# Fitting a minibinder to the loops of a DUF2321 protein

An exposed loop poses a double chemical problem: its greasy side chains favor burial, while its backbone needs hydrogen-bond partners to replace any water displaced. The site on this DUF2321 domain-containing protein from Veillonella is mostly loop, mixing isoleucines with hydroxyl-bearing and acidic residues. All structures and binding effects here are predicted by computer, not measured.

Target sequence: MSGIYRTAQICKNGHVITSNTNYTAHLSNFCPECKAETISSCPKCNTPIRGEYDVPDIISISTYTPPKYCHHCGHPFPWTENTLNSISELLDMQDQLTEDEKQHFMSYLPIIFNETPQSEVTALKLRLLFNKLPSEIGNLAKNVITDVISESIKKILFP

Starting binder: QYYFRLLGRNIREMTIEELEEVLRFLERIRREFRESGDDEYNYERIEYDISKVRRMLRRKRRQQ

Folding the sequences together gives this model.
Amino acid sequence: MSGIYRTAQICKNGHVITSNTNYTAHLSNFCPECKAETISSCPKCNTPIRGEYDVPDIISISTYTPPKYCHHCGHPFPWTENTLNSISELLDMQDQLTEDEKQHFMSYLPIIFNETPQSEVTALKLRLLFNKLPSEIGNLAKNVITDVISESIKKILFP
Amino acid sequence: QYYFRLLGRNIREMTIEELEEVLRFLERIRREFRESGDDEYNYERIEYDISKVRRMLRRKRRQQ
């Protein structure tokens, strides 16, 4: 085997405690940054959260980004779920979008979060719905998703 | 962002001189993390990489 995924520990707000739980010195039940509880397995299916990809005998310097969804069951991790719920609440605080448009808005989010082949076209569709929002709601929604989407998607969504 | 010509190579294939060079590089990176307070890179990964290189150095020095 050339490499193996290790297990990560991540707080419920998405702060990475460690990308490899074999590094026991920094394991923590609560995030030192935000005090939220930490997890190392999917809350729905208990599958270990994928940490760093470890290739023995190879030295590399890289960063680790927490996954948005469980690779086993597809359930959004708490930090992703919190983002989706916040957007849903913001959409419920305005009446410029129809219920169908709200449903489309929410359906587009996983697509742009996961960087699928449809992400750029979906970002264009989402931009049209974003432009219908009252400016205050739109700005709050923008702030909620900015850290979750890539720079290329940001440029399409918020030119 | 760090460039270093020996990154991505298999430490089993390195000479003692190359392993010593890698060790110096990793120790410099560890020092820079300590001074900056920046958590951009996983500090524990650097410690484990240093351990791997040190073990390989001990093994190769024993084989001389």

The starting binder runs a loop along target D57 to I61 and sets its second helix against target Y23, H26 and E52. Each trial edits the template, meaning the best binder so far.

## The binder's loop and helices

Trial 1 changes I to L at position 11, N to A at 42 and E to F at 44. Compared with the template, this produces much looser predicted binding. No reliable pose emerges. Binder I11 had rested on target D57 and I59, and binder E44 had hydrogen-bonded to target H26, which phenylalanine cannot do.

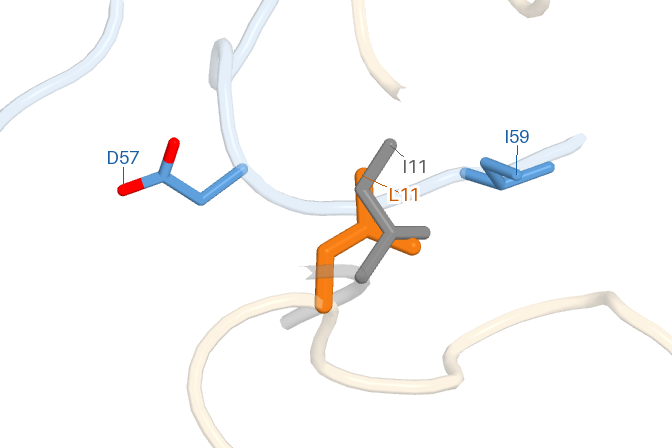
I to L at binder position 11 beside target D57 and I59, with old side chains gray, new ones orange and target residues blue. These views use one predicted model apiece and draw its polar contacts as dashes; the description keeps to bonds found in a majority of the models.

With trial 2's L to F at position 26, Y to N at 41 and E to K at 44, the modelled hold tightens greatly. Binder F26 still covers target I59, and binder K44 lies against target H26 without the former hydrogen bond. Binder Y41 had touched target I61, whereas N41 meets target V16, T18 and S19, hydrogen-bonding to S19's backbone and side chain. A small amide plausibly suits this polar loop, though no edit is isolated. All three enter the template.

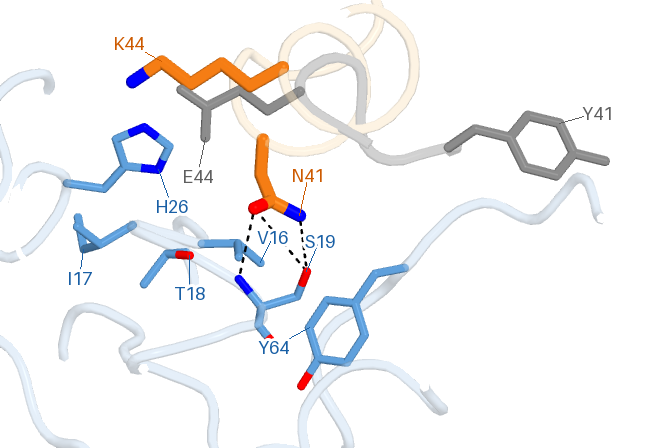
Y to N at 41 and E to K at 44 near target V16, T18, S19 and H26, with the old binder overlaid on the new pose.

## Around target Y23 and the neighboring loops

Trial 3 changes E to I at position 40 and Y to M at 48. Benchmarked against the template, it ranks far lower for predicted binding. Its pose is uncertain. Binder E40 had no lasting contact, so losing binder Y48's ring against target Y23 is the likelier cause.

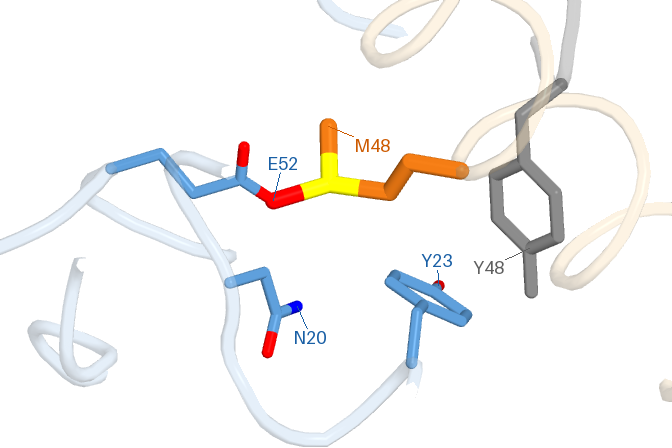
Y to M at 48, with target N20, Y23 and E52.

In trial 4, I to G at position 29, F to Y at 33 and Y to F at 48 produce much weaker computed binding. No dependable pose results. Binder F48 keeps a ring, but glycine removes the side chain covering target I61 and may destabilize the binder's first helix.

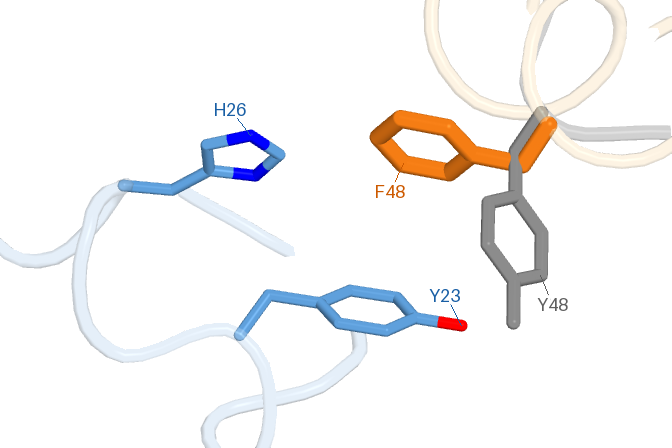
Y to F at 48 beside target Y23 and H26, overlaid on the template's pose.

With trial 5's N to Y at position 41, N to K at 42 and K to E at 44, the predicted hold loosens. Binder E44 finds the backbone of target T24 and A25. However, binder position 41 loses its hydrogen bonds to target S19, and position 42 its bond to target Y64's backbone, suggesting that those amides matter.

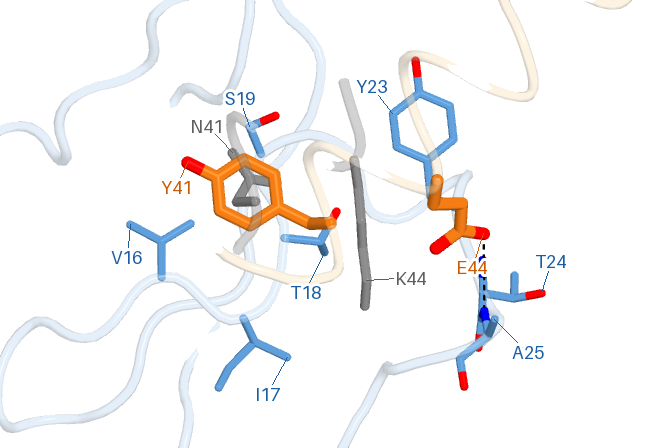
N to Y at 41 and K to E at 44, with target V16 to S19 and Y23 to A25.

Trial 6, with L to V at position 7, N to T at 10 and Y to W at 48, ranks far below the template for modelled binding. It cannot be placed reliably. Shortening binder L7 may uncover target I59 to I61, and tryptophan may be too bulky beside target Y23.

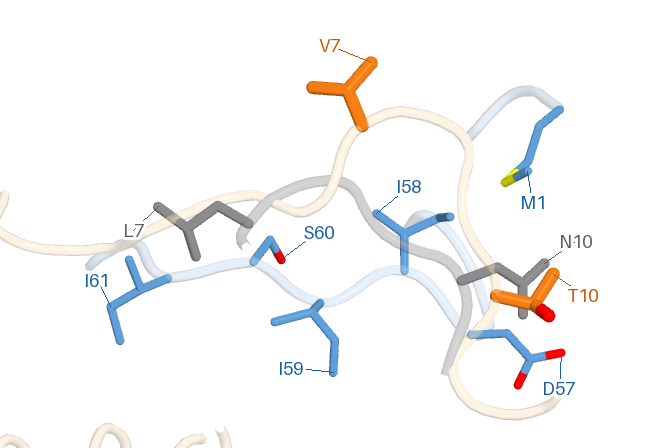
L to V at 7 and N to T at 10 along target D57 to I61, overlaid on the template's pose.

In trial 7, N to I at position 42, K to R at 44 and K to R at 52 produce much looser predicted binding. Binder R44 gains hydrogen bonds to target I17 and H26, and binder R52 only grazes the target. Binder I42 cannot bond to target Y64, and packing on target I59 and I61 thins, which may outweigh the gains.

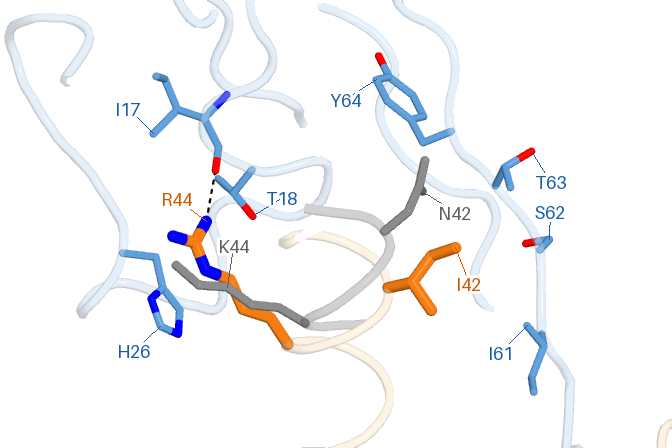
K to R at 44 and N to I at 42, with target I17, H26 and I61 to Y64.

## The helices facing target E52 and S62 to Y64

With trial 8's N to Q at position 10, R to N at 45 and Y to R at 48, the computed hold loosens sharply. The pose is unresolved. Asparagine cannot reproduce binder R45's salt bridge to target E52, and the ring against target Y23 is also gone.

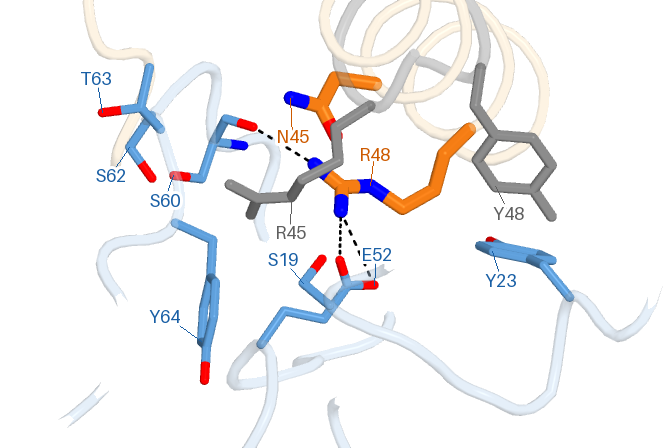
R to N at 45 and Y to R at 48, near target Y23, E52 and S62.

Trial 9 changes I to M at position 29 and N to Q at 41, and ranks far lower for predicted binding. No convincing pose appears. Binder Q41 retains an amide, but its extra length may spoil the fit to target S19. Methionine could equally disturb packing on target I61.

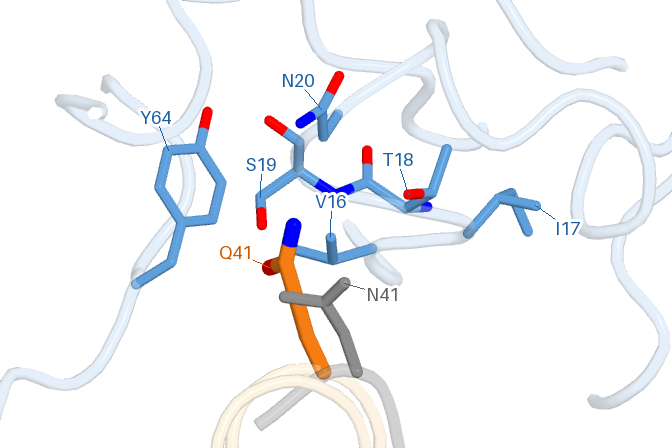
N to Q at 41 beside target V16 to N20, overlaid on the template's pose.

In trial 10, R to I at position 45 and Y to R at 48 produce far weaker modelled binding. Without a trustworthy pose, the cause is unclear, but the edits remove both a polar partner for target E52 and S62 and an aromatic one for target Y23.

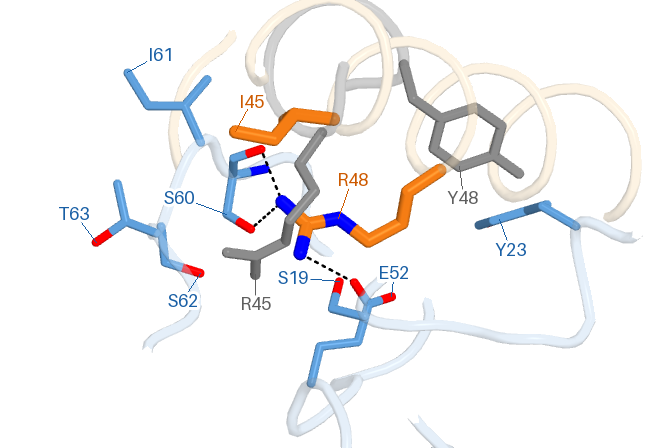
R to I at 45 and Y to R at 48, near target Y23, E52 and S62.

With trial 11's N to H at position 41 and N to V at 42, the predicted hold slackens greatly. Binder H41 bonds to target Y64's backbone instead of S19, while binder V42 merely rests on target T63. The paired asparagines appear to serve these loops better.

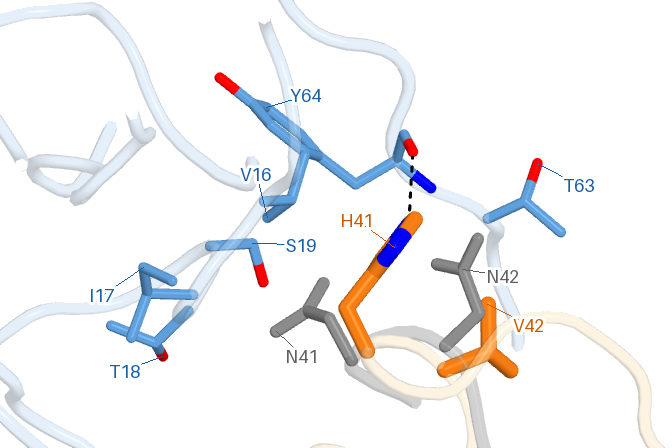
N to H at 41 and N to V at 42, with target V16, S19, T63 and Y64.

Trial 12, with F to Y at position 26, I to V at 29 and R to S at 45, ranks about level with the template for computed binding. The pose shifts. Binder S45 trades the salt bridge for backbone-mediated hydrogen bonds with target S19 and E52, and binder Y26 bonds to target S60's backbone. These may compensate, so arginine seems replaceable. The template stays.

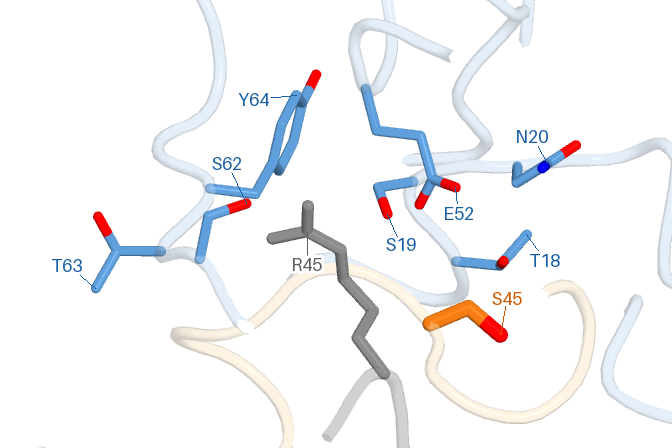
R to S at 45, with target S19, E52 and S62.

In trial 13, R to Q at position 12, R to F at 45 and D to S at 49 produce much looser predicted binding. The placement is doubtful. Removing both binder arginines forfeits the salt bridges to target D57 and E52, a plausible cause.

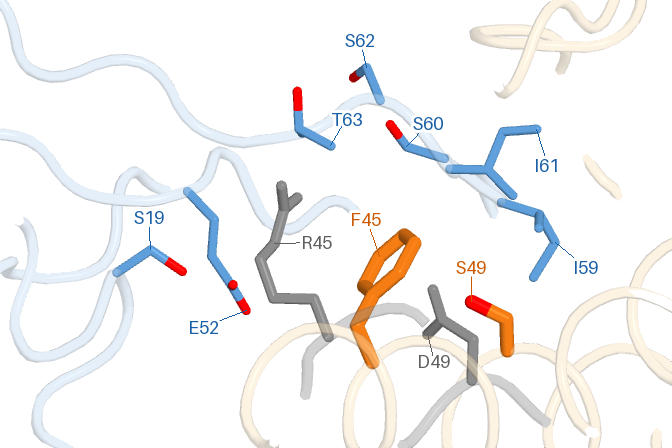
R to F at 45 and D to S at 49, near target E52 and I59 to T63.

With trial 14's D to H at position 38 and D to S at 49, the modelled hold tightens. Binder H38 only brushes target T63, binder S49 has no lasting contact, and binder R45 gains packing on target Y64. These contacts explain little, though shedding negative charge may help near an acidic site. Both edits join the template.

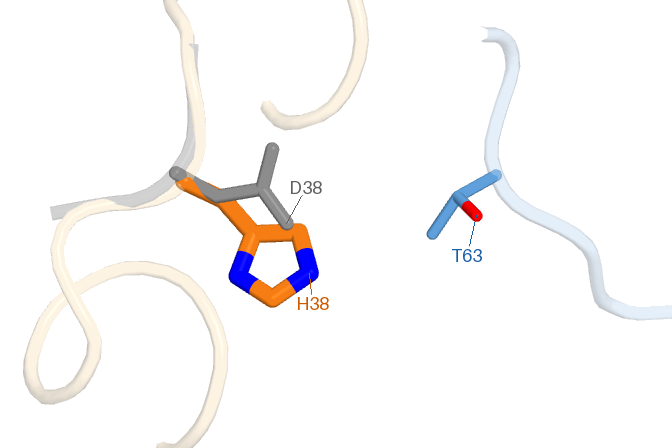
D to H at 38, beside target T63.

## The binder loop along target D57 to I61

Trial 15 changes R to E at position 9, V to I at 22 and H to N at 38, and ranks far lower for predicted binding. No firm pose emerges. Binder R9 and V22 had both met target I59, so reversed charge or added bulk may upset that fit.

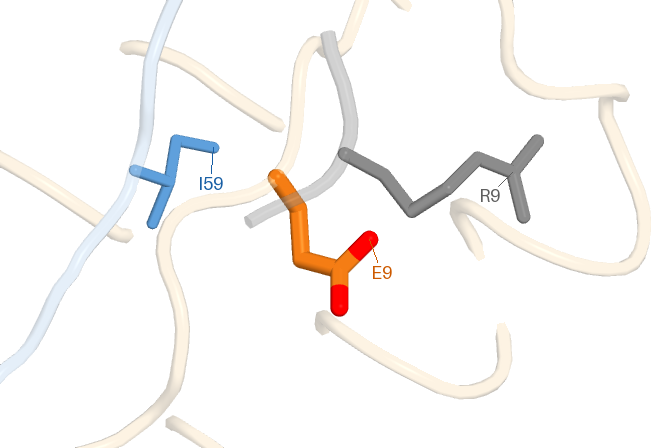
R to E at 9, beside target I59.

In trial 16, Y to F at position 2, R to G at 9 and F to I at 25 produce much weaker computed binding. Binder G9 keeps the backbone bond to target I59, but binder positions 2 and 25 lose touch with target I61, and binder L7 leaves I59. Backbone pairing alone seems insufficient.

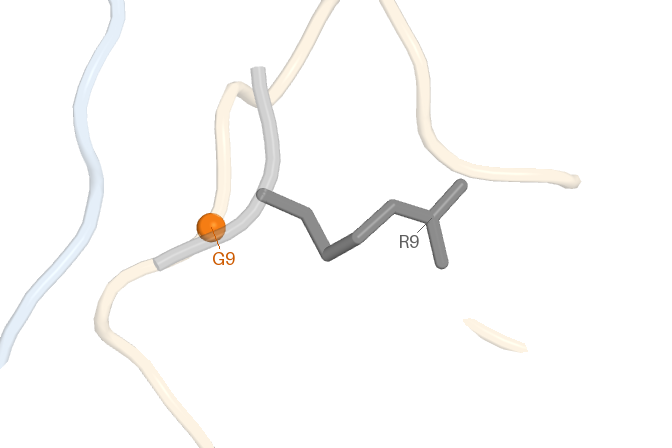
R to G at 9, with no target residue close enough to draw.

With trial 17's I to F at position 11, R to H at 12 and N to T at 42, the predicted hold loosens markedly. Binder F11 preserves the old contacts, but binder H12 offers target D57 a hydrogen bond in place of a salt bridge, and binder T42 loses the bond to target Y64. Either loss could contribute.

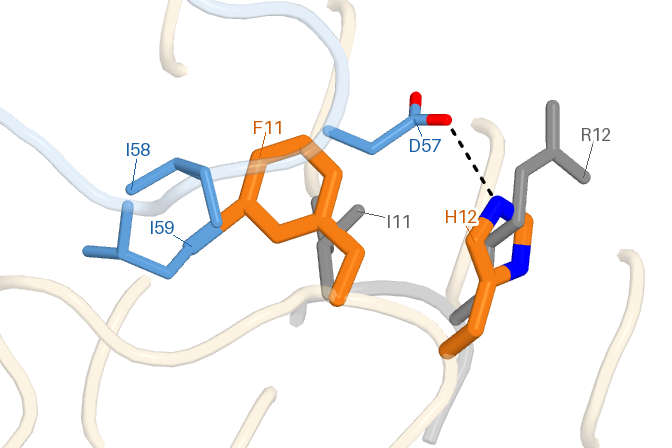
I to F at 11 and R to H at 12, along target D57 to I59.

## What this target wants

The best design comes from trial 14 and carries F26, H38, N41, K44 and S49. It is predicted to bind far more tightly than the start.

Final binder: QYYFRLLGRNIREMTIEELEEVLRFFERIRREFRESGHDENNYKRIEYSISKVRRMLRRKRRQQ

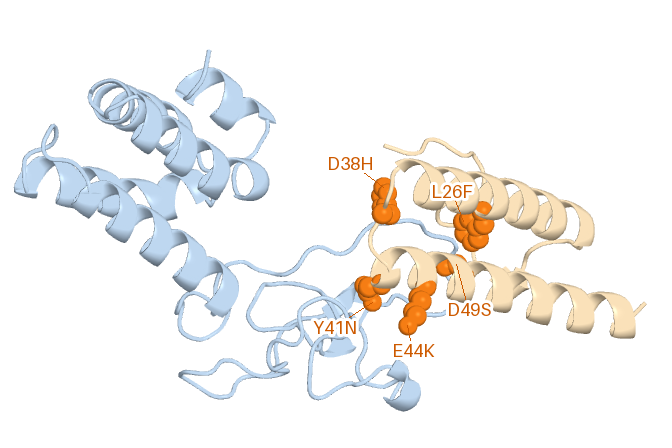
The final complex, with the target pale blue, the binder pale orange and side chains differing from the start as orange spheres.

The predictions favor a binder loop that pairs its backbone with target D57 and I59, with binder R12 supplying positive charge to D57. They favor covering target I59 and I61 with hydrophobic side chains, chiefly binder Y2, L7, I11, F26 and I29.

On the binder's second helix, they favor short amides at 41 and 42 for target S19 and Y64, lysine at 44 against target H26, and tyrosine at 48 against target Y23. Binder position 45 appears to need a polar residue: arginine or, with accompanying edits, serine.

Because edits always come in groups, the cautions are inferences: avoid replacing binder Y48, enlarging N41, making positions 42 or 45 hydrophobic, or stripping the cover from the target's isoleucines.